# Antibody substitutions against a HicB-like antitoxin

One arginine stands out on a helix of our target, a HicB-like antitoxin domain protein from unclassified Betaproteobacteria: three residues of the starting antibody Fv converge on it. The structures and binding changes we discuss are all computed predictions, not measurements.

Target: MDRPVVSLTAVFLKGKHGGYVGFVEELPNVNSQGQTIDEARDNLQRLAAVVFEEERAQSAELLEGKDVVREQFQVEIPRA

Starting Fv: VH: EVQLQQSGPVLVKPGASVKISCKASGYDFTFGPMHWVRQSNGKSLEWIGRILPRDSDTSYKHNFKDKASLTVDKSSSTAYMELHSLTSEDSAVYYCARLMFAYWGQGTTLTVSS VL: QAVVTQESALTTSPGETVTLTCRSSTGAITDDNYLNWVQEKPDHLFTGLIAGTTTRVPGVPARFSGSLIGDKAALTITGAQTEDEAIYFCALRYSKTWVFGGGTKLTVL

Structure prediction before any mutation:
């Protein structure tokens, strides 16, 4: 029911030909664009969610049929 | 933005093999699988399999294991599907898809005719 | 083999709210089935609408929403438009494979 939430850093900058490019600073290969910052933000957030779902699906495939131990853990990530 | 451009339509005789291409752009080609799907005349969509471009790991639906072979060329961001021992029942439109099924190629029509 | 079942056809009118459903033969649909909704328009133009139960693909209009309702998955179009006339497929992941539903033809009159 509740979906986990992770805090990430979005960076937006003007594109060379107008509009905005956005990317996740911690995962810069996750990027998108829009004509406004609001559009770029929405597209980036949706793309990031799809990427996380895809990675979760690949993990589930790897773990199928295996006896696993799960635990929560936290890691400090560098600023910027 | 994510774009998938497929190779053009193909007409072949039964028994032949064909190779369909899907060139990806606008997203890191090495992240996530490329899926392949077909739609036969009047039928629902069938998932064929997927390939992980990072290491060429493949997974196929059981009935396509001997029909399809998936490969990638990372330097050109292109995925390929080779179809073997074609029969008229393989006539369909074939699609590549990415980020699960969020983005689709335009389709490649395959006609197998004697 | 899992079977994914959808309504074969639904009719609605512009401005109406319509809900398409998707059911799994194996039981209740969850986030672990990685529900996708896909739209097919003429001629064989496929676009993704929802990837991962509720997440709208970038660029998809806000009138499209995905959800789980009871044991089923749902695609709701709030304020249907004439250009929404299309065939809609759901896709569900089972272990290492994917199964598509038979598709729902939505007519908007």
């Amino acid at each position: 029911m509740d979906r986990p939430v992770v805090s990430l850093t979005a960076v937006f900058l003007k594109g060379k030909h107008g509009g905005y490019v956005g990317f996740v600073e911690e995962l810069p290969n996750v990027n998108s664009q829009g004509q406004t910052i609001d559009e770029a933000r929405d597209n980036l957030q949706r793309l990031a969610a799809v990427v996380f779902e895809e990675e979760r699906a690949q993990s589930a495939e790897l773990l199928e049929g295996k006896d696993v131990v799960r635990e929560q853990f936290q890691v400090e990530i560098p600023r910027a | 933005e994510v774009q998938l451009q497929q190779s053009g339509p193909v007409l072949v005789k039964p028994g032949a093999s064909v190779k369909i291409s899907c060139k990806a752009s606008g997203y890191d080609f090495t992240f996530g699988p490329m899926h392949w799907v077909r739609q036969s005349n009047g039928k629902s969509l069938e998932w064929i399999g997927r390939i992980l471009p990072r290491d060429s790991d493949t997974s196929y639906k059981h009935n396509f294991k001997d029909k399809a072979s998936l490969t990638v060329d990372k330097s050109s961001s292109t995925a390929y599907m080779e179809l073997h021992s074609l029969t008229s029942e393989d006539s369909a439109v074939y699609y590549c898809a990415r980020l699960m099924f969020a983005y689709w190629g335009q389709g490649t029509t395959l006609t197998v005719s004697s | 083999q899992a079977v994914v079942t959808q309504e074969s056809a639904l009719t609605t009118s512009p401005g109406e709210t319509v809900t398409l459903t998707c059911r799994s033969s194996t039981g209740a649909i969850t986030d672990d089935n990685y529900l996708n909704w896909v739209q097919e328009k003429p001629d064989h133009l496929f676009t993704g609408l929802i990837a991962g139960t509720t997440t709208r693909v970038p660029g998809v209009p806000a009138r499209f929403s995905g959800s789980l309702i009871g044991d089923k998955a749902a695609l709701t179009i709030t304020g249907a438009q004439t250009e929404d006339e299309a065939i809609y497929f759901c896709a569900l992941r089972y272990s290492k494979t994917w199964v598509f539903g038979g598709g729902t033809k939505l007519t908007v009159l």

Binder residues carry HC or LC, for heavy or light chain, and are numbered sequentially along each chain. Unlabelled residues belong to the target. Each design is built on the current lead, initially the starting Fv, and compared with it.

## HC P to L at position 33

Does leucine here in CDR-H1 weaken predicted binding? No, it looks unaffected, so proline stays. Both residues rest against E54 and Q58. Leucine adds a backbone hydrogen bond to E54, which proline's nitrogen cannot donate, but without evident benefit.

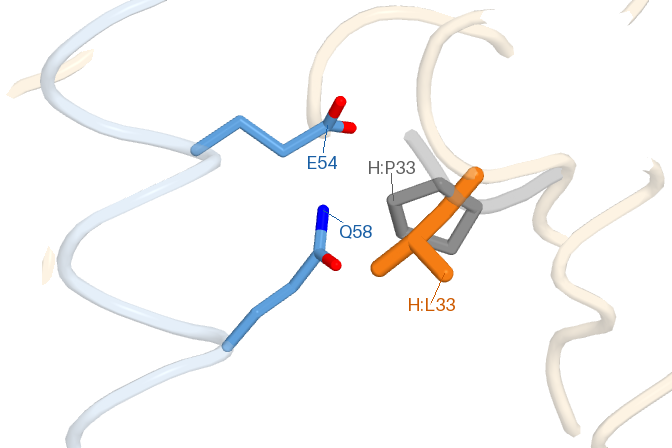
HC P to L at position 33 beside E54 and Q58, with the old side chain gray, the new orange and target residues blue. Only one of the repeated predictions is pictured each time, with dashes for its possible hydrogen bonds; only those that persist from model to model count as bonds in the text.

## HC Y to F at position 27 and M to I at position 34

Where does this variant stand in predicted binding? Ahead, and it becomes the current lead. In CDR-H1, HC F27 keeps the tyrosine's contact with V51, a nonpolar partner that may suit a ring without a hydroxyl. Neither residue at HC 34 steadily touches the target, while HC F31 gains contact with E54. We cannot divide the credit between the substitutions.

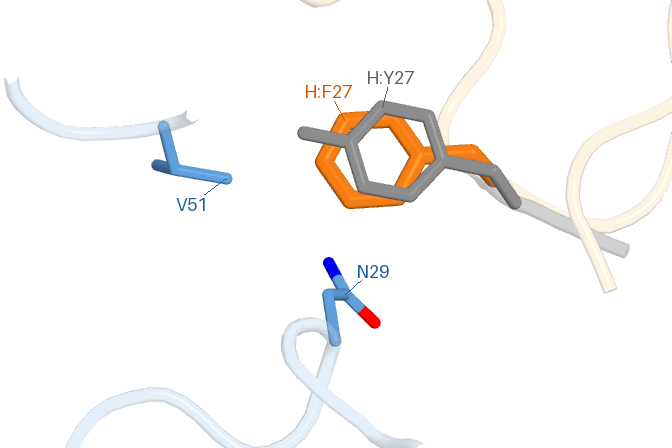
HC Y to F at position 27, with N29 and V51.

## HC R to N at position 50 and LC V to E at position 57

Is this pair worth pursuing? No, it is predicted to bind far worse. In CDR-H2, asparagine loses the arginine's salt bridge to E61, although LC R93 picks one up. In CDR-L2, glutamate brings a charge near R46 and nonpolar V50, only grazing them, while LC A51 and LC T55 lose contacts with V50 and A49. Either substitution could be responsible.

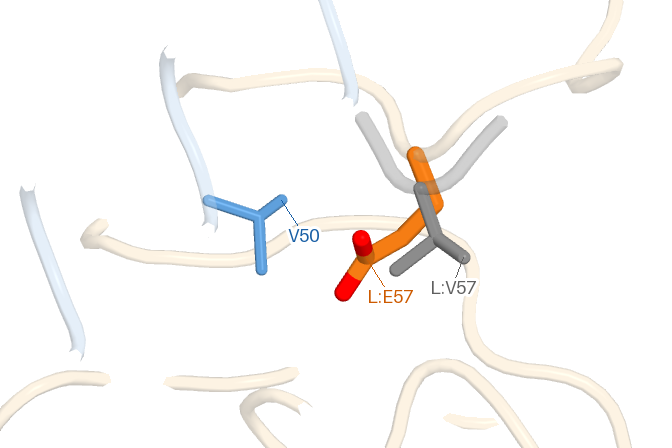
LC V to E at position 57, with V50.

## LC Y to L at position 34 and T to F at position 54

Is the Fv predicted to bind better with these two? No, about the same, and neither is kept. In CDR-L1, leucine still lies against R56 and A57 but cannot make the tyrosine's hydrogen bonds to R56. Phenylalanine in CDR-L2 meets R3 more fully than threonine, and LC D31 gains a salt bridge to R56. Gains may offset losses.

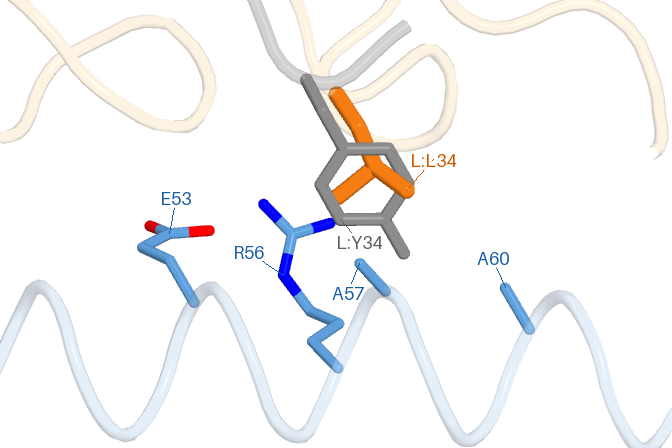
LC Y to L at position 34, with E53, R56, A57 and A60.

## LC D to F at position 31 and G to S at position 52

Do these substitutions weaken modelled binding? No, it looks unchanged, and the lead stays. Phenylalanine gives up the aspartate's salt bridge to R3 and backbone hydrogen bond to R56, and neighbouring polar links to R56 also go. Serine trades glycine's backbone bond to R3 for a hydrogen bond to E53. The contacts do not readily explain why so much loss is tolerated.

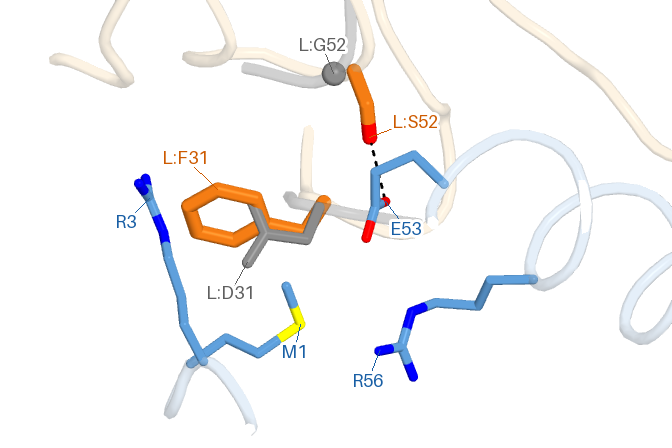
LC D to F at position 31 and G to S at position 52, with M1, R3, E53 and R56.

## HC M to L at position 100 and LC T to V at position 55

How does this design compare with the current lead? It comes out ahead in predicted binding and takes over. In CDR-H3, leucine lies against both E53 and E54, where methionine touched E53 and made a backbone bond to E54. Valine keeps threonine's contacts with A49 and V50, replacing a hydroxyl with a methyl that plausibly suits this nonpolar patch. LC Y34 also reaches E53. The gain belongs to the pair.

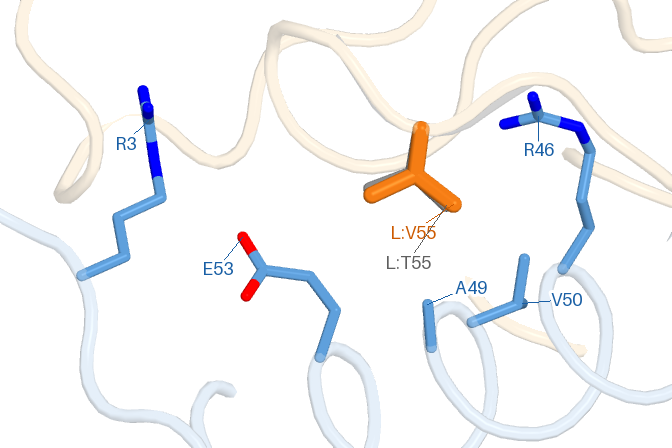
LC T to V at position 55, with R3, R46, A49, V50 and E53.

## LC R to E at position 56

Is this charge reversal worth pursuing? Yes, it is predicted to bind better and becomes the current lead. The CDR-L2 arginine held a positive charge against R46. Glutamate keeps the contact and forms a salt bridge, while the backbones of LC V57 and LC V60 gain hydrogen bonds to R46. Turning repulsion into attraction probably lets the loop settle closer.

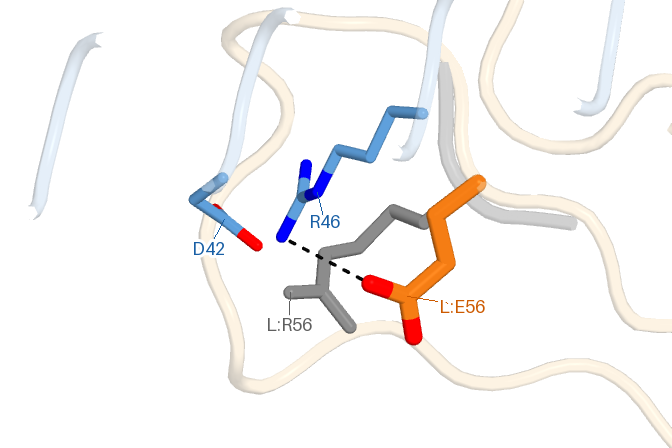
LC R to E at position 56, with D42 and R46.

## HC L to I at position 52 and S to I at position 59

Do two isoleucines in CDR-H2 improve predicted binding? No, it is about the same, so we leave them behind. HC I52 skims Q58, as leucine did, and also E61. HC I59 just reaches E61, where serine had no steady contact. Such glancing nonpolar contacts probably offer these polar partners little.

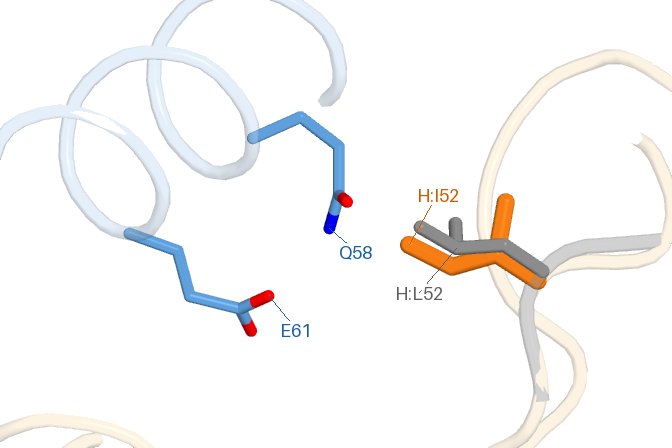
HC L to I at position 52, with Q58 and E61.

## HC P to Y at position 33

Does tyrosine here weaken predicted binding? No, it seems unaffected, and proline remains. Proline touches E54 and Q58, whereas tyrosine extends along Q58 and E61 and bonds to E54 through its backbone. Together with the leucine result, this suggests a tolerant position.

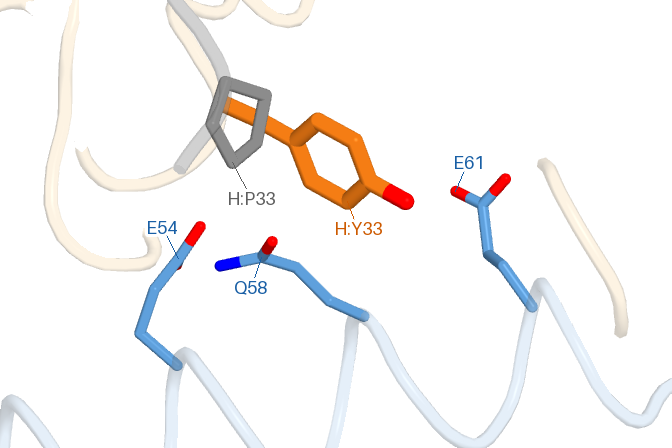
HC P to Y at position 33, with E54, Q58 and E61.

## HC L to I at position 52 and LC S to K at position 95

Where does this combination stand? Level with the current lead in predicted binding, and it is not adopted. Isoleucine loses leucine's faint contact with Q58. In CDR-L3, lysine gives up serine's hydrogen bond to E64 and only brushes that residue. Opposite charges do not guarantee a salt bridge.

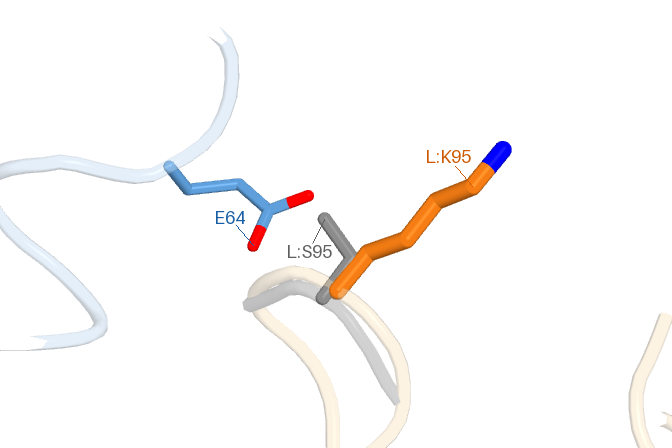
LC S to K at position 95, with E64.

## HC F to Y at position 31 and LC V to E at position 57

Is this variant worth taking further? No, its predicted binding is far worse. Tyrosine keeps phenylalanine's contacts with V51, E54 and E55, adding hydrogen bonds to E55 and the V51 backbone. Glutamate preserves valine's backbone bond to R46, but LC V55 loses V50. Both designs with LC E57 fall sharply, so we may suspect a charge beside the nonpolar patch, though it is never tested alone.

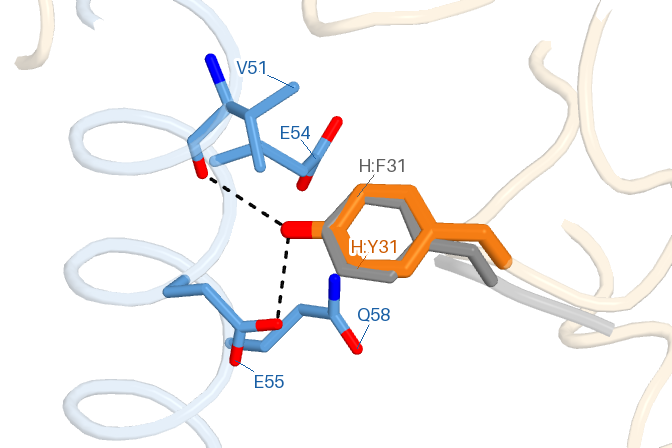
HC F to Y at position 31, with V51, E54, E55 and Q58.

## HC F to L at position 101

Does the Fv bind better with leucine here in the model? No, about the same, so phenylalanine stays. Neither residue at this CDR-H3 position steadily touches the target, which probably explains the indifference. LC Y34 loses contact with E53 at no apparent cost.

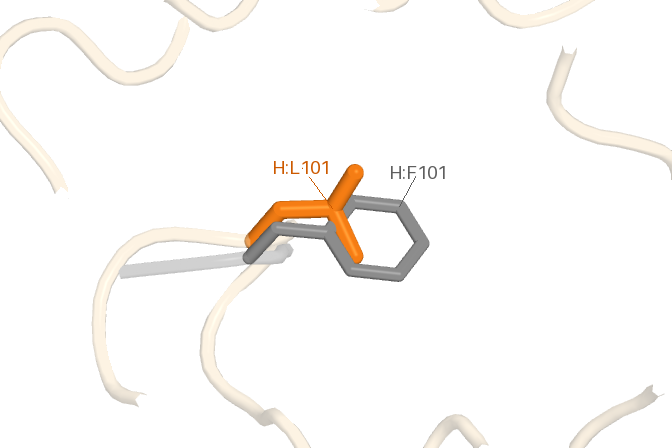
HC F to L at position 101, with no target residue close enough to draw.

## LC Y to W at position 34 and T to E at position 53

Does this pair weaken predicted binding? Yes, it does, and it is dropped. Tryptophan keeps tyrosine's contacts and reaches A60 but loses the hydrogen bonds to R56. Glutamate forms a salt bridge with R3, which threonine only grazed. LC D31 and LC D32 also lose their links to R56. Since earlier designs tolerate losing bonds to R56, the ring's bulk or the added charge may be the problem.

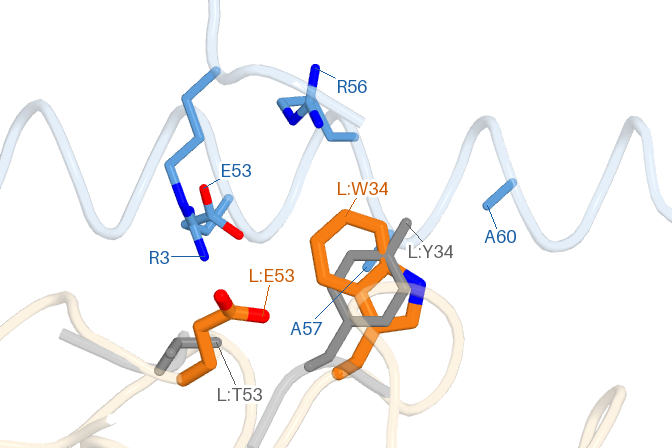
LC Y to W at position 34 and T to E at position 53, with R3, E53, R56, A57 and A60.

## HC G to L at position 32 and L to N at position 100

Where do these substitutions leave predicted binding? Far behind the current lead. In CDR-H1, leucine presses against E54 and E55, where glycine lightly touched E54 and Q58, and HC F31 loses V51 and E54. Asparagine keeps the contact and backbone bond with E54 but loses E53. Crowding at HC 32, lost nonpolar bulk at HC 100, or both could be responsible.

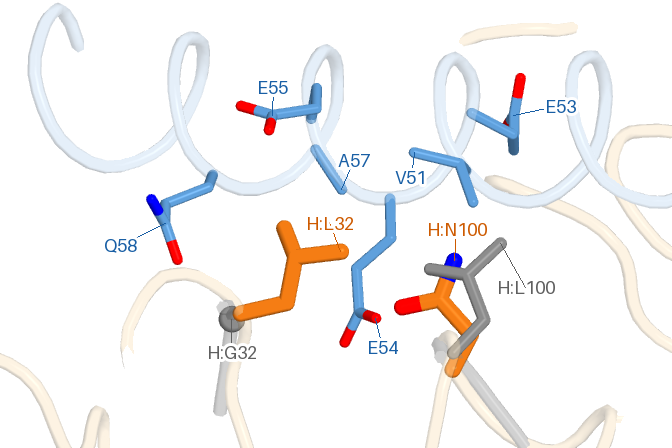
HC G to L at position 32 and L to N at position 100, with V51, E53, E54, E55, A57 and Q58.

## HC G to N at position 32 and R to L at position 50

Is this design worth pursuing? No, it is expected to bind far worse. Asparagine rests against E54 where glycine hardly reached, and HC F31 again loses that residue. Leucine cannot replace the arginine's salt bridge to E61. Each position now features in two large drops, always alongside another substitution, so neither is proven responsible.

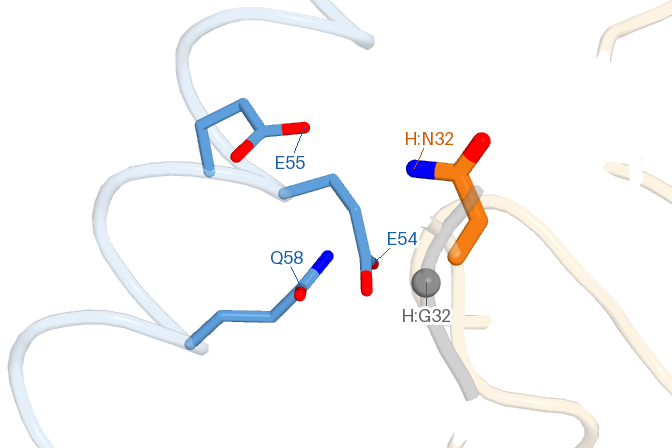
HC G to N at position 32, with E54, E55 and Q58.

## HC Y to L at position 103 and LC G to A at position 52

Does predicted binding improve with this pair? No, it is worse, and the lead stands. In CDR-H3, leucine loses tyrosine's slight contact with L47. Alanine touches E53 more firmly than glycine, but the HC L100 backbone bond to E54 and the LC D31 salt bridge to R3 disappear. The loops may shift, though the contacts do not show which substitution is the cause.

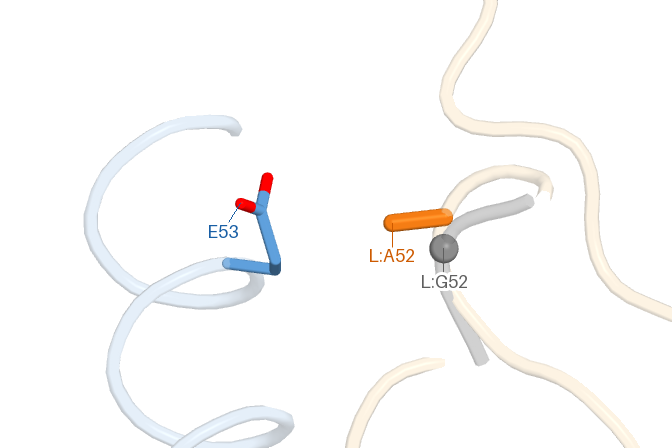
LC G to A at position 52, with E53.

## The resulting design and what the target wants

The best design carries HC F27, HC I34, HC L100, LC V55 and LC E56. It is predicted to bind far better than the starting Fv, with moderate confidence in the modelled interface.

Final Fv: VH: EVQLQQSGPVLVKPGASVKISCKASGFDFTFGPIHWVRQSNGKSLEWIGRILPRDSDTSYKHNFKDKASLTVDKSSSTAYMELHSLTSEDSAVYYCARLLFAYWGQGTTLTVSS VL: QAVVTQESALTTSPGETVTLTCRSSTGAITDDNYLNWVQEKPDHLFTGLIAGTTVEVPGVPARFSGSLIGDKAALTITGAQTEDEAIYFCALRYSKTWVFGGGTKLTVL

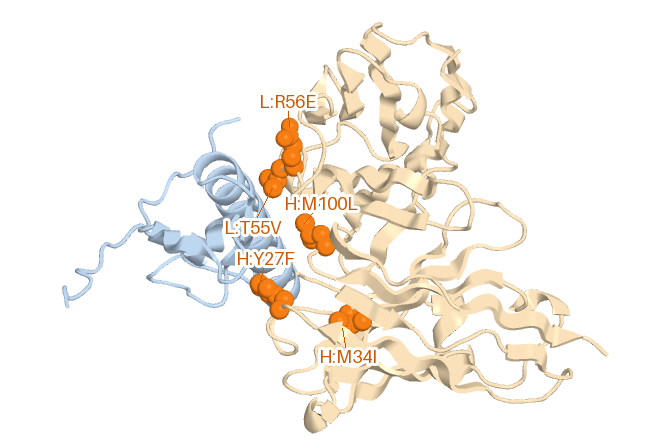
The final complex, with the target pale blue, the binder pale orange and substituted side chains as orange spheres.

The predictions most clearly favor an acidic side chain at LC 56, facing R46. They also favor nonpolar residues along the helix: valine at LC 55 against A49 and V50, phenylalanines at HC 27 and HC 31 against V51, and leucine at HC 100 against E53 and E54. That evidence comes from paired substitutions.

Arginine at HC 50 for E61 and glycine at HC 32 look worth preserving. LC D31, LC D32 and LC Y34 supply polar partners for R3 and R56, though some of those bonds appear dispensable. HC 33, HC 52 and HC 101 tolerate the replacements tried.

The predictions argue against positive charge beside R46 and, less certainly, against glutamate at LC 57, asparagine at HC 100 and tryptophan at LC 34. An added hydrogen bond or salt bridge is no assurance of better predicted binding, especially when neighbouring contacts are lost.